Designing a nanobody against an Orbiliaceae extracellular metalloproteinase

The target, an extracellular metalloproteinase from Orbiliaceae (possibly one domain of it): MSFSWRINVTVVNNSESDMHYENCSPQVMHHDDPPTVPKGSKKTFIVSFSGADVGDHYIQYSHSGESVRLYFQSKRSTNSPITTNDPENDRRIRSSSNSGPGVYDRSVEYHVAEGLHKG

The starting nanobody, numbered sequentially along the chain like the target: EVQLVESGGGVVQPGGSLRLSCVASRIITDINSFAWYRQTPGNQRDWLATIGYGDRTSYADSVKGRFTVSRDNAKNTVYLQMNSLRPEDTALYYCRDNDDQYWGQGTLVTVSS

In silico complex, binder last:
Amino acid sequence: MSFSWRINVTVVNNSESDMHYENCSPQVMHHDDPPTVPKGSKKTFIVSFSGADVGDHYIQYSHSGESVRLYFQSKRSTNSPITTNDPENDRRIRSSSNSGPGVYDRSVEYHVAEGLHKG
Amino acid sequence: EVQLVESGGGVVQPGGSLRLSCVASRIITDINSFAWYRQTPGNQRDWLATIGYGDRTSYADSVKGRFTVSRDNAKNTVYLQMNSLRPEDTALYYCRDNDDQYWGQGTLVTVSS
Repeated sequence: MSFSWRINVTVVNNSESDMHYENCSPQVMHHDDPPTVPKGSKKTFIVSFSGADVGDHYIQYSHSGESVRLYFQSKRSTNSPITTNDPENDRRIRSSSNSGPGVYDRSVEYHVAEGLHKG
Repeated sequence: EVQLVESGGGVVQPGGSLRLSCVASRIITDINSFAWYRQTPGNQRDWLATIGYGDRTSYADSVKGRFTVSRDNAKNTVYLQMNSLRPEDTALYYCRDNDDQYWGQGTLVTVSS
């Protein structure tokens, strides 16, 4: 039962503002802070967390004077996928997950659009 | 509700220095994330610096090497040390609590000869 997930996170910034890393849920570990994602660009980085830390996790970025949370969910078993979800159903985000290399490697991808809060 | 009060702005000549302070109404710990932004009229707020988890810092390219963000958790205060100031640094400077997602009122910095 002692393993760590290695998550390859891709953030695609389709908004009008740069996205700057703010924080993450306490269980998510990273050697270096997730990078700034300039408007119109994408970045890929790695985070990890213990296989014992099941549930929802997030990475939070600035977004056009507000914040966005990029959620992903884990299970204790390596036979279960890492899934992306948004408990708040944020319409700015489209997300997916894929198998990564190796048993404990996974990939998640987020496409972040400009907000529609007026509309 | 968190309140953030910036201070330390003023008028300074090019090449000068200022230290901005941001006093929070809540307890600050090393797990909290705070950022400094600045804004000129008619423009969006520009990110400058973040101090976050474990006192890790990051900076916008435009200020890297000239500005230093720090904090004194015993005083519930975040600082921005600004050195080698230039006329283009003239702006309203804001502190942001990234955890609770609040902004301060801003403090004005004018760099003029």

Nothing here is measured: every structure and outcome is a computed prediction.

Round 1. How does the nanobody with N98Y and D99H fare against the starting design, our current lead?

Result: It is predicted to fare far worse. In the lead's CDR3 loop, Asn98 rests against target Glu22 and makes a backbone hydrogen bond to target Gln60, while Asp99 hydrogen-bonds to target Asn23. With rings at both positions, the model finds no reliable placement, perhaps because of crowding.

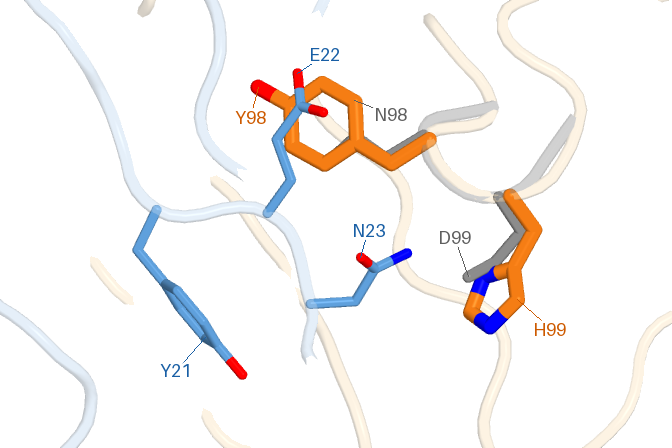
N98Y and D99H overlaid on the lead's pose near target Glu22 and Asn23, with old side chains gray, new ones orange and target residues blue. Throughout, dashed lines are the polar contacts of just the one model drawn; some don't hold up in repeat predictions, and the text doesn't count them.

Round 2. Which binds more strongly, the current lead or the variant with R96N and D99S?

Result: The lead, by a wide predicted margin. Its CDR3 residue Arg96 forms a salt bridge with target Glu22 and a hydrogen bond to target Ser67. Asparagine is shorter and uncharged, and serine may not reach Asp99's partner. The variant's pose is uncertain.

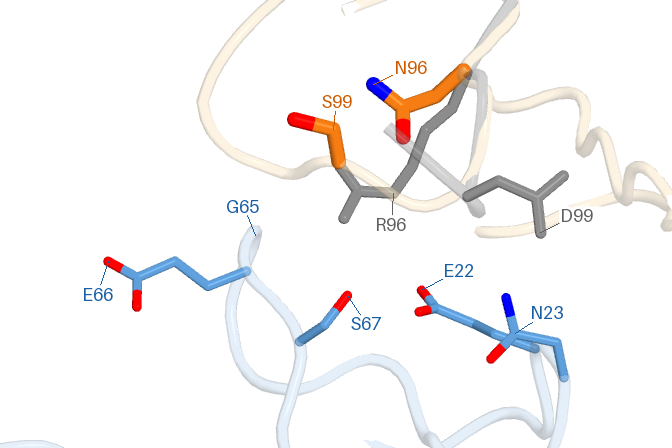
R96N and D99S overlaid on the lead's pose near target Glu22, Asn23 and Ser67.

Round 3. Does the lead gain or lose affinity with S33R and R96F?

Result: It loses a great deal of predicted affinity. Ser33, in CDR1, hydrogen-bonds to the backbone of target Glu22 and touches target Asn23. Arginine may be too large there, and phenylalanine at 96 cannot form a salt bridge. No dependable complex emerges.

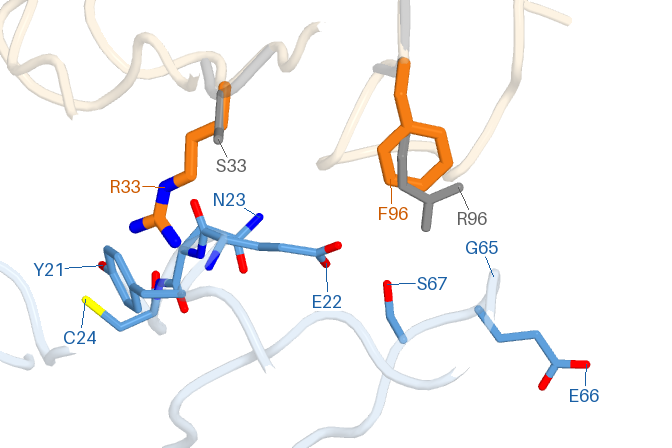
S33R and R96F overlaid on the lead's pose near target Glu22, Asn23 and Ser67.

Round 4. How do S58F and Q101E fare against the current lead?

Result: Far worse in the prediction, with the docking unresolved. Ser58, in CDR2, has no lasting target contact, while Gln101, in CDR3, lies against target Ser67. Glutamate adds negative charge near an already acidic surface, a possible cause, though the phenylalanine could also be responsible.

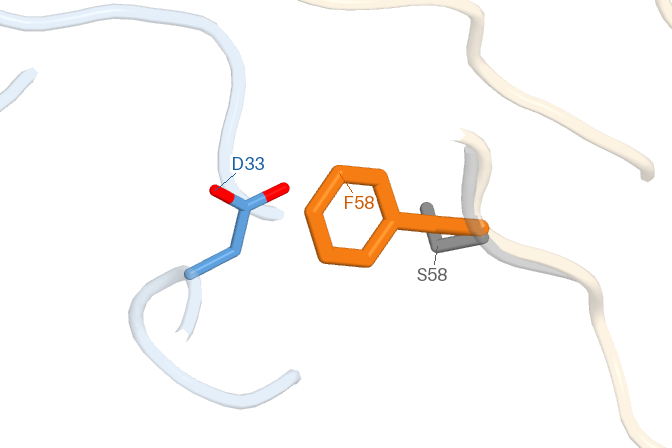
S58F overlaid on the lead's pose near target Asp33.

Round 5. Which ranks higher, the current lead or the variant with T50V and N98H?

Result: The lead is expected to bind far more strongly. Its Thr50, in CDR2, only grazes target Tyr21. Valine keeps that shape but drops the hydroxyl, while histidine puts a ring where Asn98 meets target Glu22. The variant cannot be placed reliably, and the two effects cannot be separated.

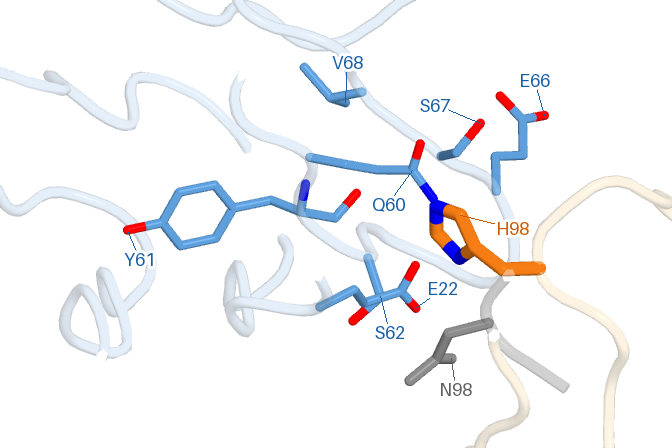
N98H with target Glu22, Gln60 and Ser67.

Round 6. Is affinity gained or lost with R56N and N98G?

Result: Much is lost in the model, along with any clear pose. Arg56, in CDR2, forms a salt bridge with target Asp33, which neutral asparagine cannot reproduce. Glycine at 98 removes the side chain beside target Glu22 and may loosen the loop.

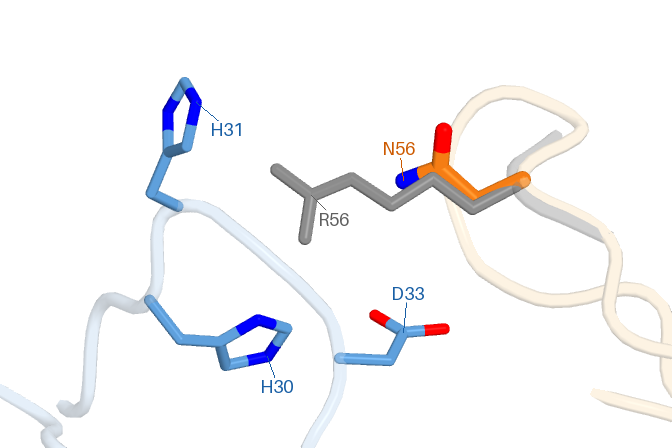
R56N overlaid on the lead's pose near target His30, His31 and Asp33.

Round 7. How does the variant with R56A and R96K compare with the current lead?

Result: It is computed to do far worse, with no settled position. Alanine gives up the salt bridge to target Asp33. Lysine keeps the charge at 96 but lacks arginine's broad hydrogen-bonding head, so it may struggle to engage both Glu22 and Ser67 on the target.

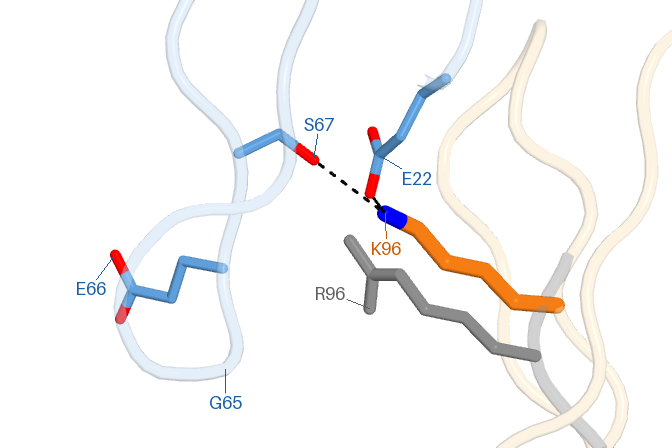
R96K with target Glu22, Glu66 and Ser67.

Round 8. Which binds more tightly, the variant with S33D and R96K or the current lead?

Result: The prediction heavily favors the lead and leaves the variant's orientation in doubt. Aspartate puts a negative charge where Ser33 meets target Glu22, inviting repulsion. Lysine again has a companion replacement, so its own effect remains unknown.

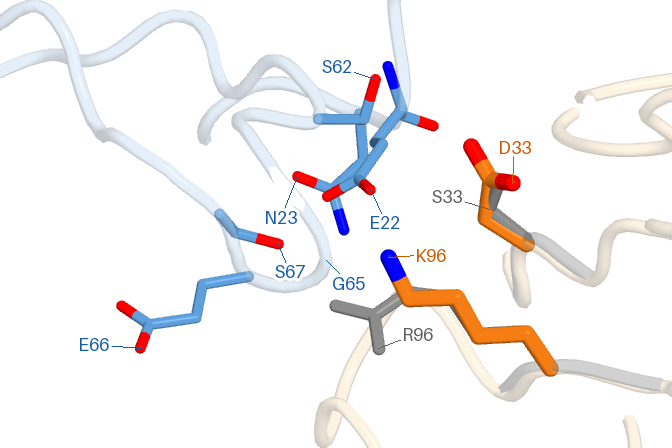
S33D and R96K overlaid on the lead's pose near target Glu22, Asn23 and Ser67.

Round 9. Do Y53W, R56E, R96G and D99F together raise or lower affinity?

Result: They lower predicted affinity sharply, leaving no trustworthy complex. Tyr53, in CDR2, has no regular contact to lose. The other replacements remove both salt-bridging arginines, offer an acid to target Asp33 and take away the side chain that hydrogen-bonds to target Asn23.

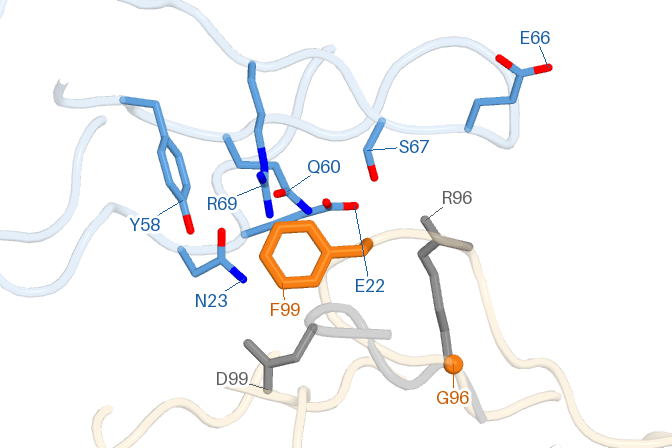
D99F and R96G overlaid on the lead's pose near target Glu22, Asn23 and Ser67.

Round 10. How does the combination of Y53N, R96Y, N98S and D99T fare?

Result: It is modelled as far worse than the current lead, and its placement is unclear. All the new side chains can hydrogen-bond, but none supplies Arg96's charge opposite target Glu22. Polarity alone seems insufficient for this set of contacts.

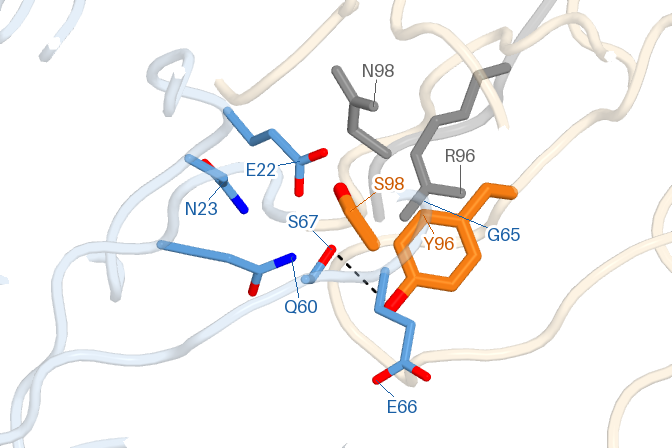
N98S and R96Y with target Glu22, Gln60 and Ser67.

Round 11. Which is the stronger binder, the current lead or the variant with R96Q and D99Y?

Result: The lead, and the predicted gap is large. Glutamine cannot pair charges with target Glu22, and tyrosine is much bulkier than the aspartate that meets target Asn23. Either could explain why the model cannot settle on a pose.

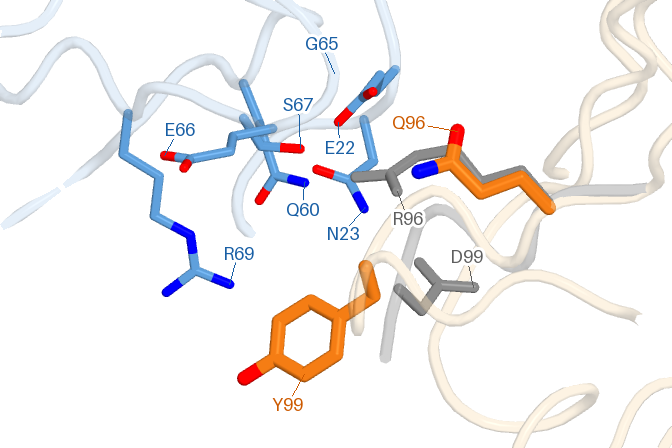
D99Y and R96Q overlaid on the lead's pose near target Glu22, Asn23 and Ser67.

Round 12. Does the lead gain or lose affinity with I31R and G52I?

Result: It gains a great deal of predicted affinity. In CDR2, Gly52 has no steady contact, whereas Ile52 sits against target Tyr21. A branched hydrophobic side chain suits an aromatic neighbor and plausibly fills empty space. Position 31, in CDR1, makes no lasting contact before or after, although arginine's charge could help indirectly. Neither replacement is tested alone, and both carry forward in the new lead.

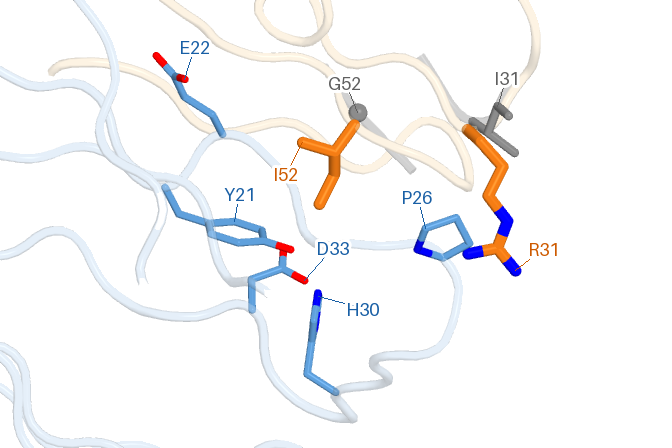
G52I and I31R with target Tyr21, Glu22 and Asp33.

Round 13. How do N98R and Q101Y fare against the current lead?

Result: Far worse, according to the model, which yields no firm pose. Larger side chains take over from Asn98, beside target Glu22, and Gln101, beside target Ser67. Since smaller residues at 98 also appear in weaker variants, bulk is not an established explanation.

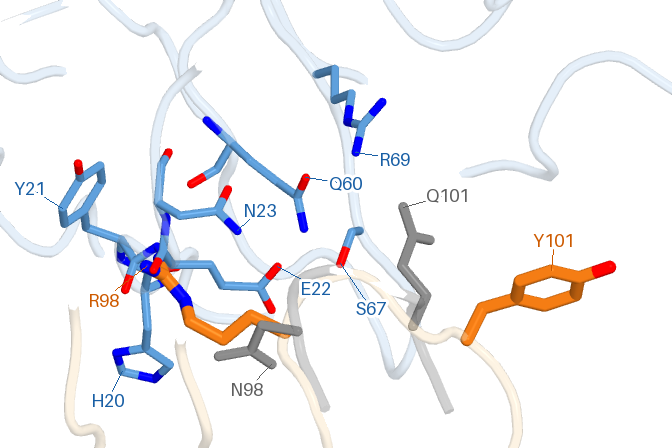
N98R and Q101Y overlaid on the lead's pose near target Glu22, Gln60 and Ser67.

Round 14. Which comes out ahead, the variant with R96S and Q101T or the current lead?

Result: The lead is predicted to bind much more strongly. Both replacements shorten side chains that touch target Ser67, and serine also forfeits the salt bridge to target Glu22. That may be why the variant has no well-defined position.

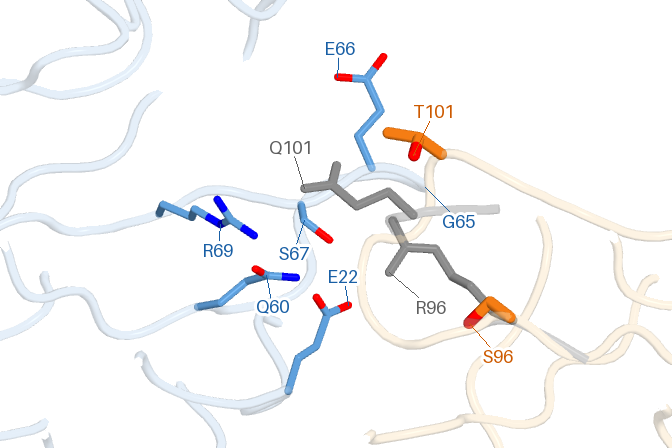
R96S and Q101T overlaid on the lead's pose near target Glu22 and Ser67.

Round 15. Does affinity rise or fall with R96N and N98F?

Result: Computed affinity falls steeply, and the docking becomes uncertain. Arg96 and Asn98 both contact target Glu22. Neither a neutral amide at 96 nor a nonpolar ring at 98 is likely to balance its charge.

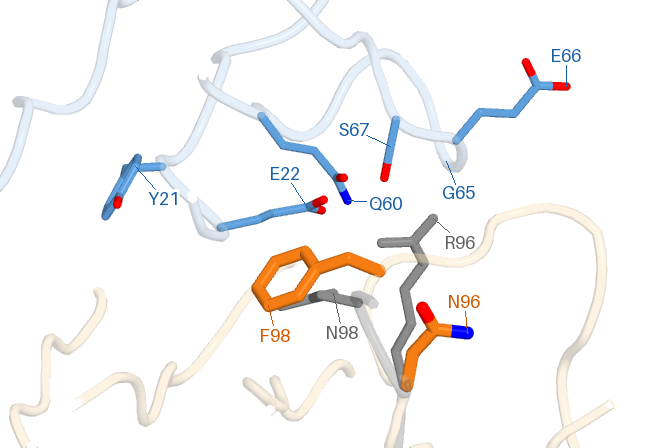
N98F and R96N overlaid on the lead's pose near target Glu22, Gln60 and Ser67.

Round 16. How does the variant with S33Y and R96Q fare?

Result: It is expected to do far worse than the current lead, with no credible pose. Tyrosine carries its hydroxyl much farther out than Ser33 does, probably spoiling the bond to target Glu22's backbone. Glutamine gives up the salt bridge to that same residue.

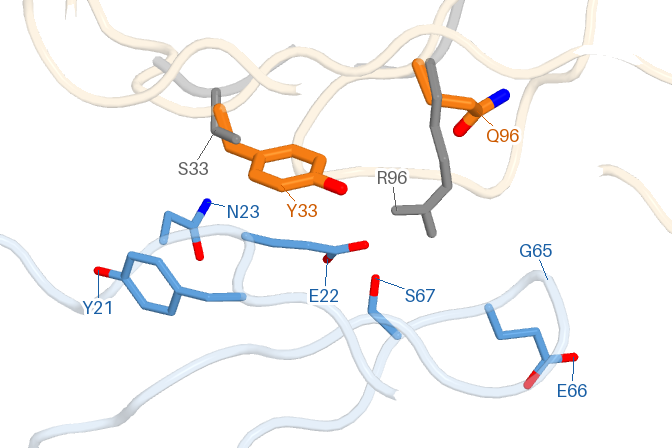
S33Y and R96Q overlaid on the lead's pose near target Tyr21, Glu22 and Asn23.

Round 17. Which binds more strongly, the current lead or the variant with N32S, T50N, Y53G and S58N?

Result: The variant is predicted to be stronger. Where Thr50 merely brushes target Tyr21, Asn50 hydrogen-bonds to its backbone, a natural role for an amide. Positions 32 (CDR1), 53 and 58 make no steady contact before or after. Ile52 now also touches target Glu22, and Arg96 target Glu66, suggesting a snugger fit. All four replacements carry forward, and none can be credited alone.

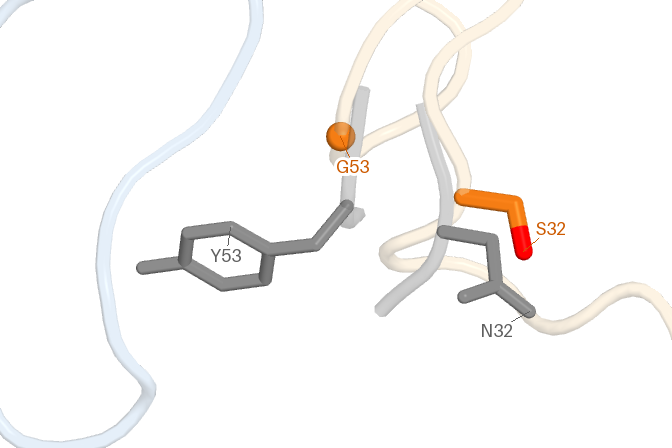
Y53G and N32S, with no target residue close enough to be drawn.

The best design overall combines I31R, N32S, T50N, G52I, Y53G and S58N. Its modelled interface is confident, and it is predicted to bind far better than the start.

Its sequence: EVQLVESGGGVVQPGGSLRLSCVASRIITDRSSFAWYRQTPGNQRDWLANIIGGDRTNYADSVKGRFTVSRDNAKNTVYLQMNSLRPEDTALYYCRDNDDQYWGQGTLVTVSS

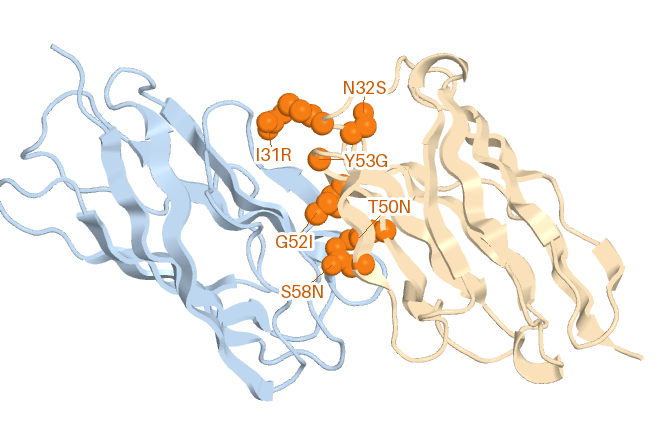
The final complex, with the target pale blue, the nanobody pale orange and side chains that differ from the start as orange spheres.

The predictions favor a binder built around the target's Tyr21 and Glu22. Toward Tyr21, they favor a hydrophobic side chain, Ile52, and an amide for its backbone, Asn50. Around Glu22, they favor Arg96 for charge pairing, a small Ser33 for backbone hydrogen bonding and a compact, polar Asn98. Arg96 also reaches target Glu66 and Ser67, and Asn98's backbone bonds to target Gln60. Farther out, positively charged Arg56 pairs with target Asp33, Asp99 hydrogen-bonds to target Asn23, and the framework's aromatic Trp47 and Trp103 lie against target His20 and Gly65, respectively.

The predictions disfavor removing either salt-bridging arginine, placing acids opposite the target's acids, or exchanging the residues at binder positions 33, 98, 99 and 101. Those replacements always come in combination, so each warning is an inference. The predicted gains come with keeping the polar core and adding contacts beside it from CDR2.